Client: The target is DNA repair protein RecO from Candidatus Babeliales: MEHFLISHAIVLKNWFPKKNKVTILHEQFGKINLFITEKHEASKLCNGSLIFCDIKKKESSYQCDFLDVYFIPFNPDTYDLYFVHDILKICLNFAPWQIMMQDIFTLILEIYQNLESVTSEQKKIHLLKLFLYLGIFPEDRLLYQIVVQGYRVDIDNIDQILYKALHYCWSSDQI

The starting minibinder is: SEERKKKKFRKAFKKHLKEHYKAADDAVDEYDERMANGGDEDADRIEDDAYFEVQRLNDEFEQAVIRAGAEIRAQ

Consultant: Every structure and every effect on binding discussed here is a computed prediction, not a measurement.

Client: The first trial is Y31P/R73K. The binder's Tyr31, in helix 1, rests on target Pro17, and its Arg73, in helix 2, lies against target Tyr79. Does it bind better with these swaps?

Consultant: No, predicted binding is far worse, and no reliable binding arrangement emerges. Proline probably disrupts helix 1 while removing a ring from Pro17, but the two swaps cannot be judged separately. The starting design remains our template, the best so far.

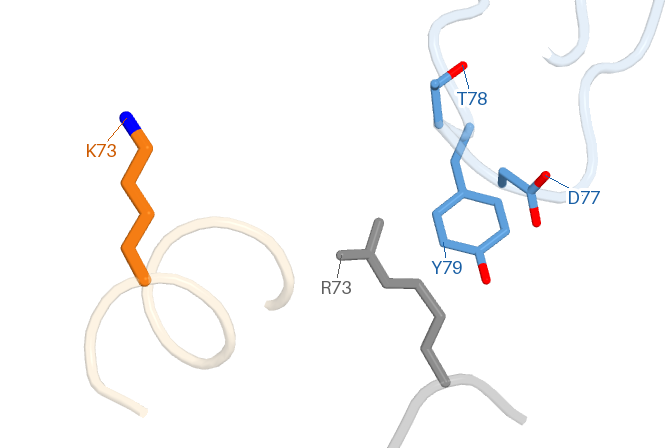
R73K overlaid on the earlier pose near target Asp77, Thr78 and Tyr79, with the old side chain gray, the new one orange and target residues blue. Throughout, dashed lines are the polar contacts of just the one model drawn; the description keeps to bonds found in a majority of the models.

Client: Next is E47P/E62Y, both in helix 2. Glu47 touches target Pro17, while Glu62 meets target Phe74 and Leu81 and hydrogen-bonds to His85. Does this sacrifice binding strength?

Consultant: Yes, much of the predicted strength goes, and the binder's placement becomes uncertain. Proline may distort the helix, or tyrosine may be a poor substitute for the acid facing His85. Neither swap is kept.

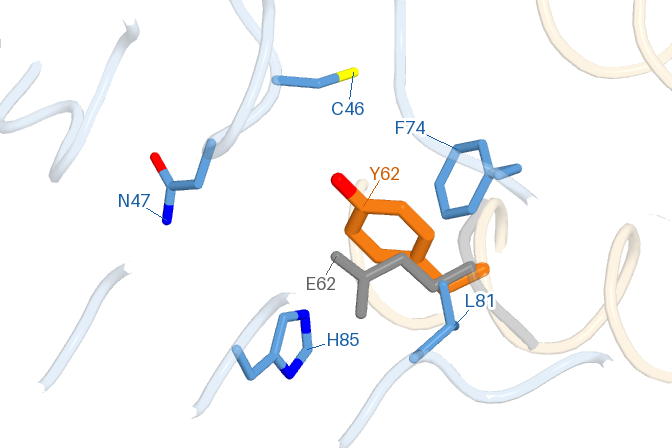
E62Y overlaid on the earlier pose, with target Phe74, Leu81 and His85.

Client: Consider F9H/H20F, in helix 1. Phe9 sits against target Pro76, and His20 only grazes target Lys44 and Cys46. Does the pair weaken the interaction?

Consultant: No, the modelled interaction tightens, and both swaps enter the template. His9 keeps Pro76 and reaches target Asp77, while Phe20 settles against Lys44 and Cys46. The binder's Phe13 and Val65 also gain contact with the target's Pro76 loop, although its Ala24 loses Lys44 and its Phe61 loses Phe74. A polar ring may suit the acidic Asp77, and a greasy one Cys46 and the stem of Lys44, but neither swap can take sole credit.

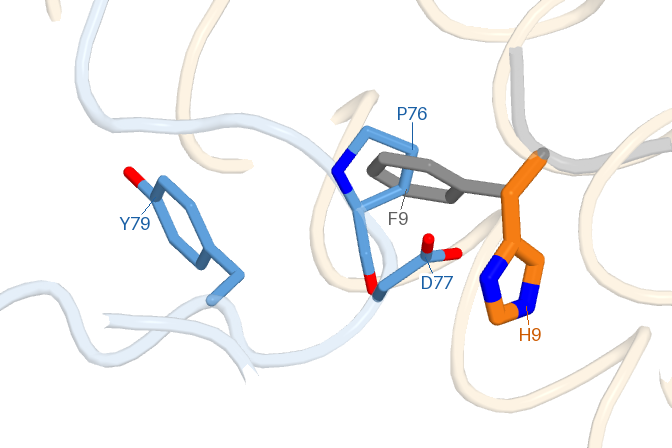
F9H beside target Pro76, Asp77 and Tyr79.

Client: Asp25, in helix 1, touches and hydrogen-bonds to target His40 and forms a salt bridge with target Lys44. Is binding better with D25W?

Consultant: No, it is predicted to be far worse. Trp25 still leans on His40, but the hydrogen bond and salt bridge vanish, and the binder's Val65 loses target Pro76. Bulk apparently cannot replace a negative charge here, so Asp25 stays.

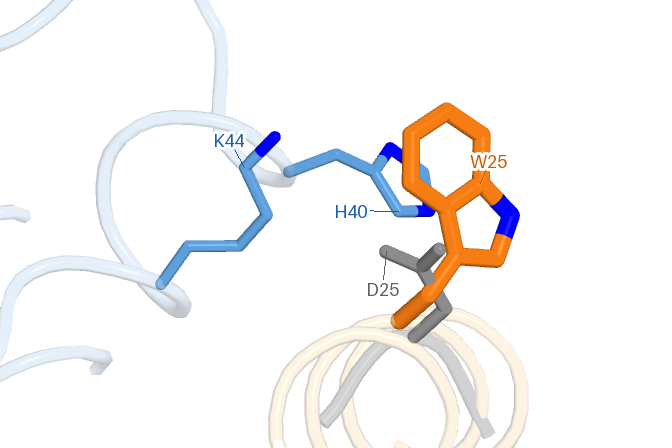
D25W with target His40 and Lys44.

Client: In the current template, Glu47 just brushes target Pro17 and Lys18. Does E47V cost binding strength?

Consultant: Yes, the computed loss is large, with no dependable pose. Such light contacts hardly explain that. Perhaps the charge near Lys18 matters, and valine is also a poor helix former. Glu47 stays.

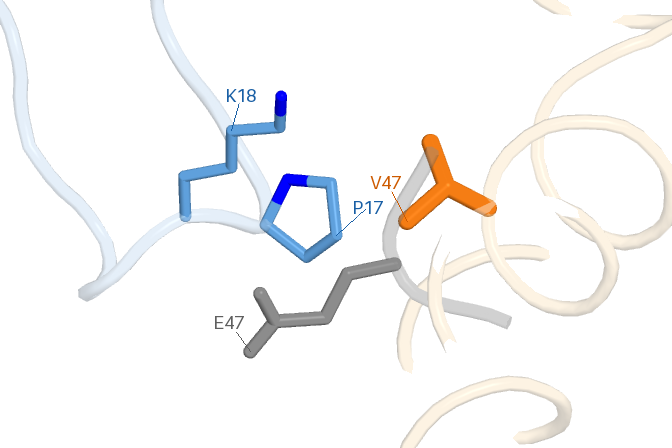
E47V overlaid on the earlier pose near target Pro17 and Lys18.

Client: Val28, in helix 1, nestles among target Phe16, Lys39 and His40. Does V28L weaken the interaction?

Consultant: Yes, the prediction is much weaker and gives no trustworthy placement. Leucine is also hydrophobic but reaches farther, so the space probably has little room to spare. The template keeps valine.

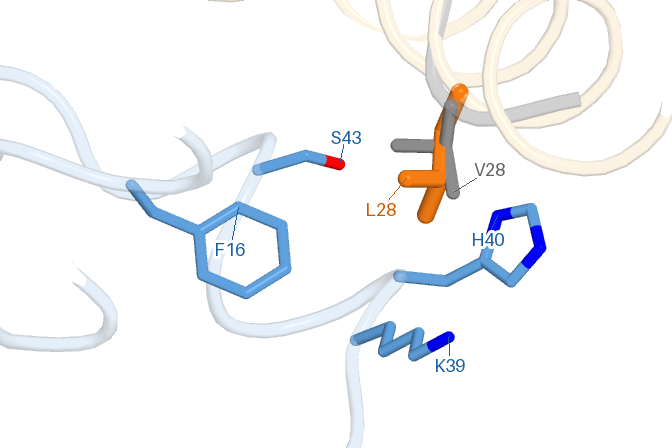
V28L among target Phe16, Lys39, His40 and Ser43.

Client: Back at Glu47, on the fringe of target Pro17 and Lys18, does E47R give better binding?

Consultant: No, modelled binding is far worse, and the swap is dropped. Arg47 skims the same residues, but the binder's Asp25 loses its hydrogen bond to target His40, and its Val28 loses target Phe16 and Lys39. A positive charge near Lys18 may nudge the binder out of position.

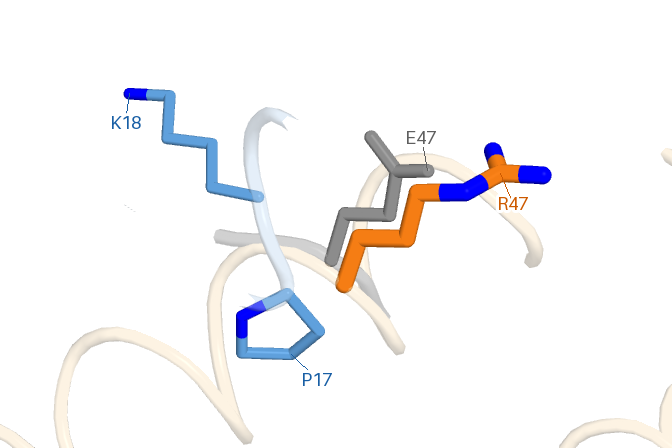
E47R near target Pro17 and Lys18.

Client: Val54, in helix 2, contacts target Phe16. Does V54F sacrifice strength?

Consultant: No, predicted strength improves, and Phe54 joins the template. Its ring keeps Phe16 and extends to target Pro17 and Ser43, probably filling space that valine leaves empty. Unlike position 28, this site seems to welcome a larger hydrophobic group.

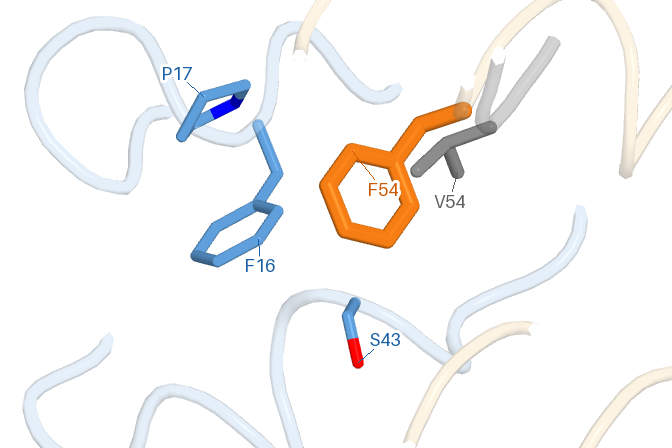
V54F with target Phe16, Pro17 and Ser43.

Client: Lys6, in helix 1, makes only glancing contact with target Asp77. Does K6N weaken the interaction?

Consultant: No, the computed interaction is essentially unaffected. Asn6 has no lasting target partner, and the binder's Phe13 slips off target Phe74. The lysine's charge seems to contribute little, but with nothing gained, Lys6 stays.

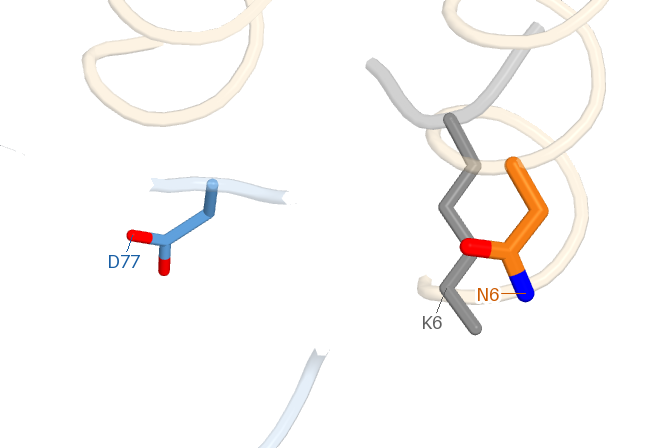
K6N near target Asp77.

Client: Glu47 now lies firmly against target Pro17 and Lys18. Does the binder do better with E47D?

Consultant: No, predicted binding is about the same, so the template stands. The shorter Asp47 scarcely reaches those residues, while the binder's Ile66 picks up target Tyr79. Given the valine and arginine results, negative charge seems to matter more than reach.

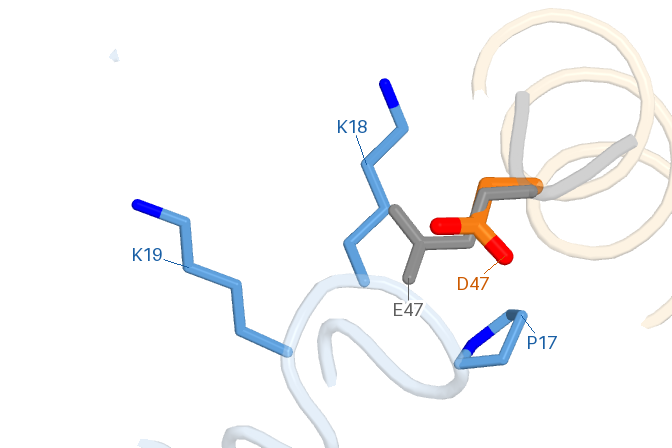
E47D near target Pro17, Lys18 and Lys19.

Client: Take F13R/Y51W. Phe13, in helix 1, covers target Ile72, Phe74 and Pro76, and Tyr51, in helix 2, lies along target Trp15 and Lys18. Is strength sacrificed?

Consultant: Yes, heavily, according to the prediction, and both swaps are discarded. Arg13 retains only Pro76, whereas Trp51 keeps both partners. Putting a charge on a hydrophobic patch is the likelier cause, though tryptophan is not tested alone.

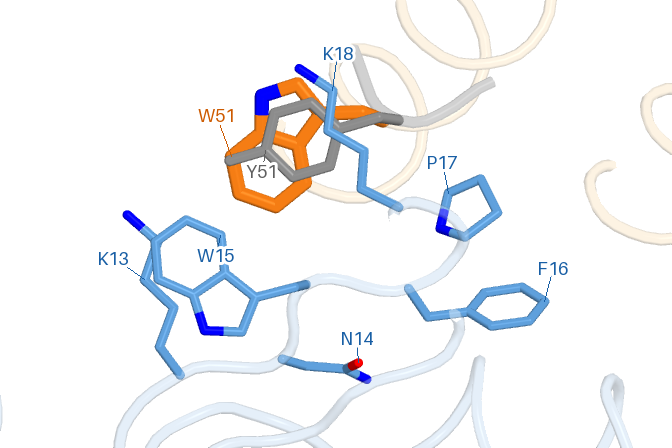
Y51W beside the target stretch from Lys13 to Lys18.

Client: Gln63, in helix 2, is only just within reach of target Leu81. Does Q63L weaken the interaction?

Consultant: No, it is predicted to tighten, and Leu63 goes into the template. Leucine still makes only marginal contact with Leu81. Elsewhere, the binder's Val65 gains target Asn75, while its His9 loses Asp77 and its Phe13 loses Phe74. These contacts do not clearly explain the gain.

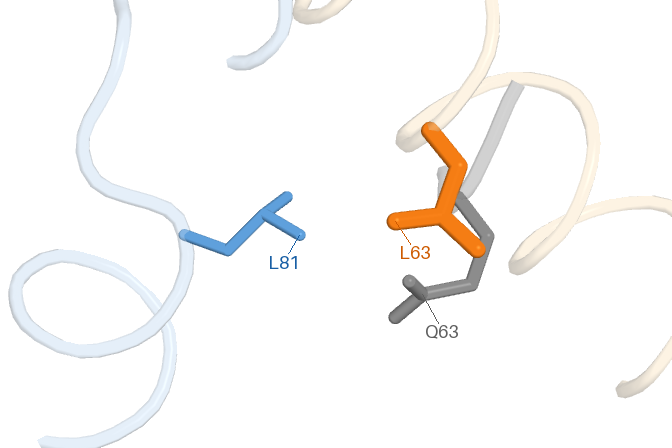
Q63L near target Leu81.

Client: With Leu63 in place, Glu47 still rests against target Pro17 and Lys18. Does E47D improve binding now?

Consultant: No, the modelled result is again about the same. Asp47 touches both only lightly, and the binder's His9 regains target Asp77. Either acid appears to serve, and Glu47 is retained.

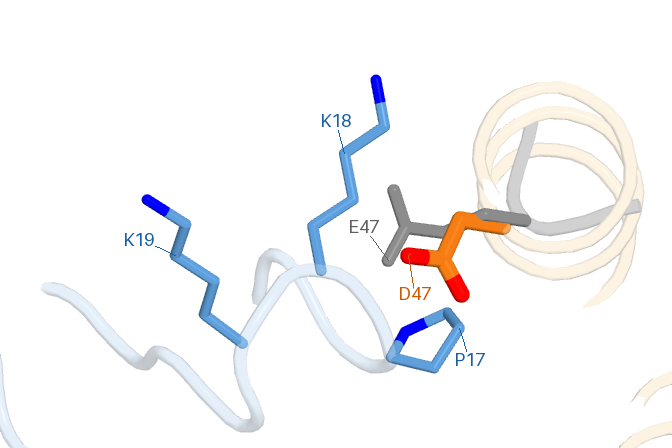
E47D with target Pro17, Lys18 and Lys19.

Client: Next is Y51K/G69L, both in helix 2. Tyr51 hydrogen-bonds to target Lys13 and lies along Trp15 and Lys18, while Gly69 sits at the edge of target Pro76. Does the pair sacrifice strength?

Consultant: Yes, predicted strength falls sharply, and no convincing complex forms. Lysine would put a positive charge near two target lysines, and leucine might crowd Pro76. Either could be responsible, and neither is carried forward.

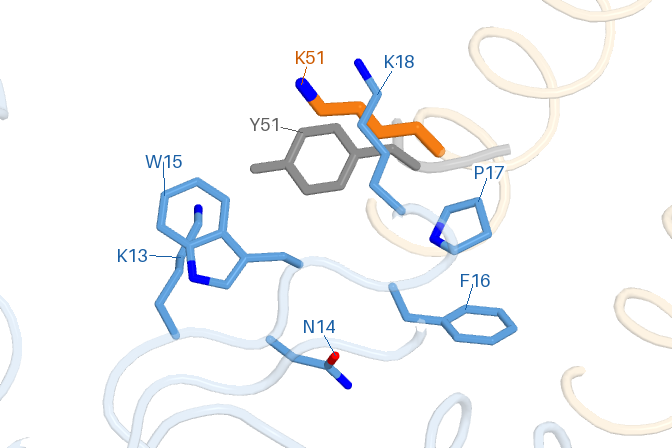
Y51K overlaid on the earlier pose beside target Lys13, Trp15 and Lys18.

Client: Leu63 has just a faint contact with target Leu81. Does L63V weaken the interaction?

Consultant: No, the computed interaction hardly changes, although Val63 makes no consistent contact with the target. That suggests leucine's advantage over glutamine owes little to touching Leu81. The template keeps Leu63.

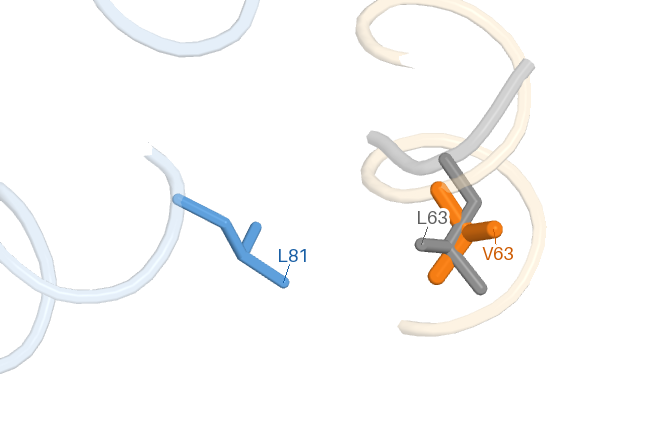
L63V near target Leu81.

Client: Asp25 still has its contact and hydrogen bond with target His40 and its salt bridge to Lys44. Is binding better with D25Y?

Consultant: No, it is predicted to be worse, so Asp25 remains. Tyr25 touches both residues and hydrogen-bonds to Lys44, but the salt bridge and the bond to His40 are gone. The binder's Phe13 also loses target Asn75, and its Val65 loses Phe74. As with tryptophan, a ring seems unable to make up for the missing charge.

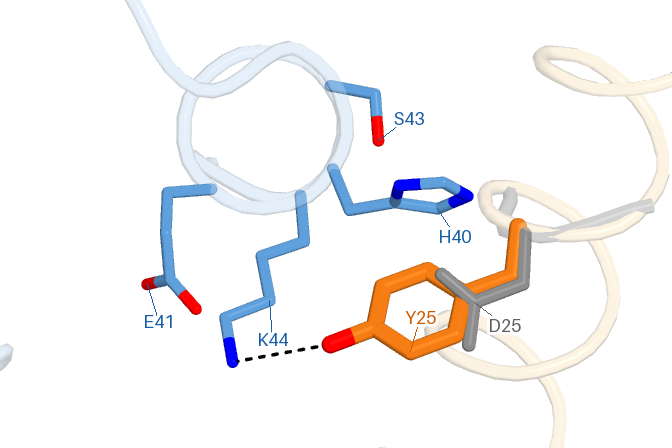
D25Y with target His40, Glu41, Ser43 and Lys44.

Client: Which design is best overall?

Consultant: The template carrying F9H/H20F/V54F/Q63L. It is predicted to bind far better than the start, with a confidently modelled interface. Its sequence is: SEERKKKKHRKAFKKHLKEFYKAADDAVDEYDERMANGGDEDADRIEDDAYFEFQRLNDEFELAVIRAGAEIRAQ

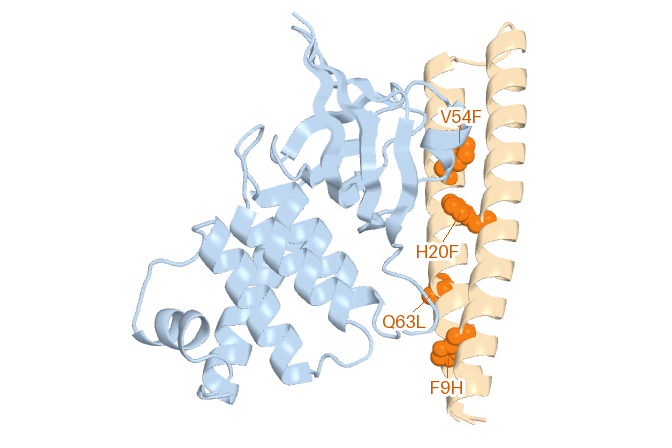
The final complex, with the target pale blue, the binder pale orange and side chains that differ from the start as orange spheres.

Client: What does this target want from a binder?

Consultant: The predictions favor hydrophobic side chains sized to their sites. Near target Phe16, that means a compact valine at binder position 28 and a larger phenylalanine at 54. The binder's Phe13, Leu17 and Val65 cover the target surface from Ile72 to Pro76, while its Tyr31 and Tyr51 flank the loop containing Trp15 and Pro17. His9 and Phe20 are favored as a pair, and leucine or valine suits position 63 for unclear reasons.

They also favor acids facing the target's basic residues: Asp25 at His40 and Lys44, and glutamate or aspartate at 47 near Lys18. The binder's Asp32, Asp48 and Glu62 follow that pattern at target Lys39, Lys18 and His85, though none is tested alone.

The predictions argue against aromatic rings at 25, leucine at 28, and valine or arginine at 47. Helix prolines and positive charges at 13 or 51 also look risky, on evidence from paired swaps only.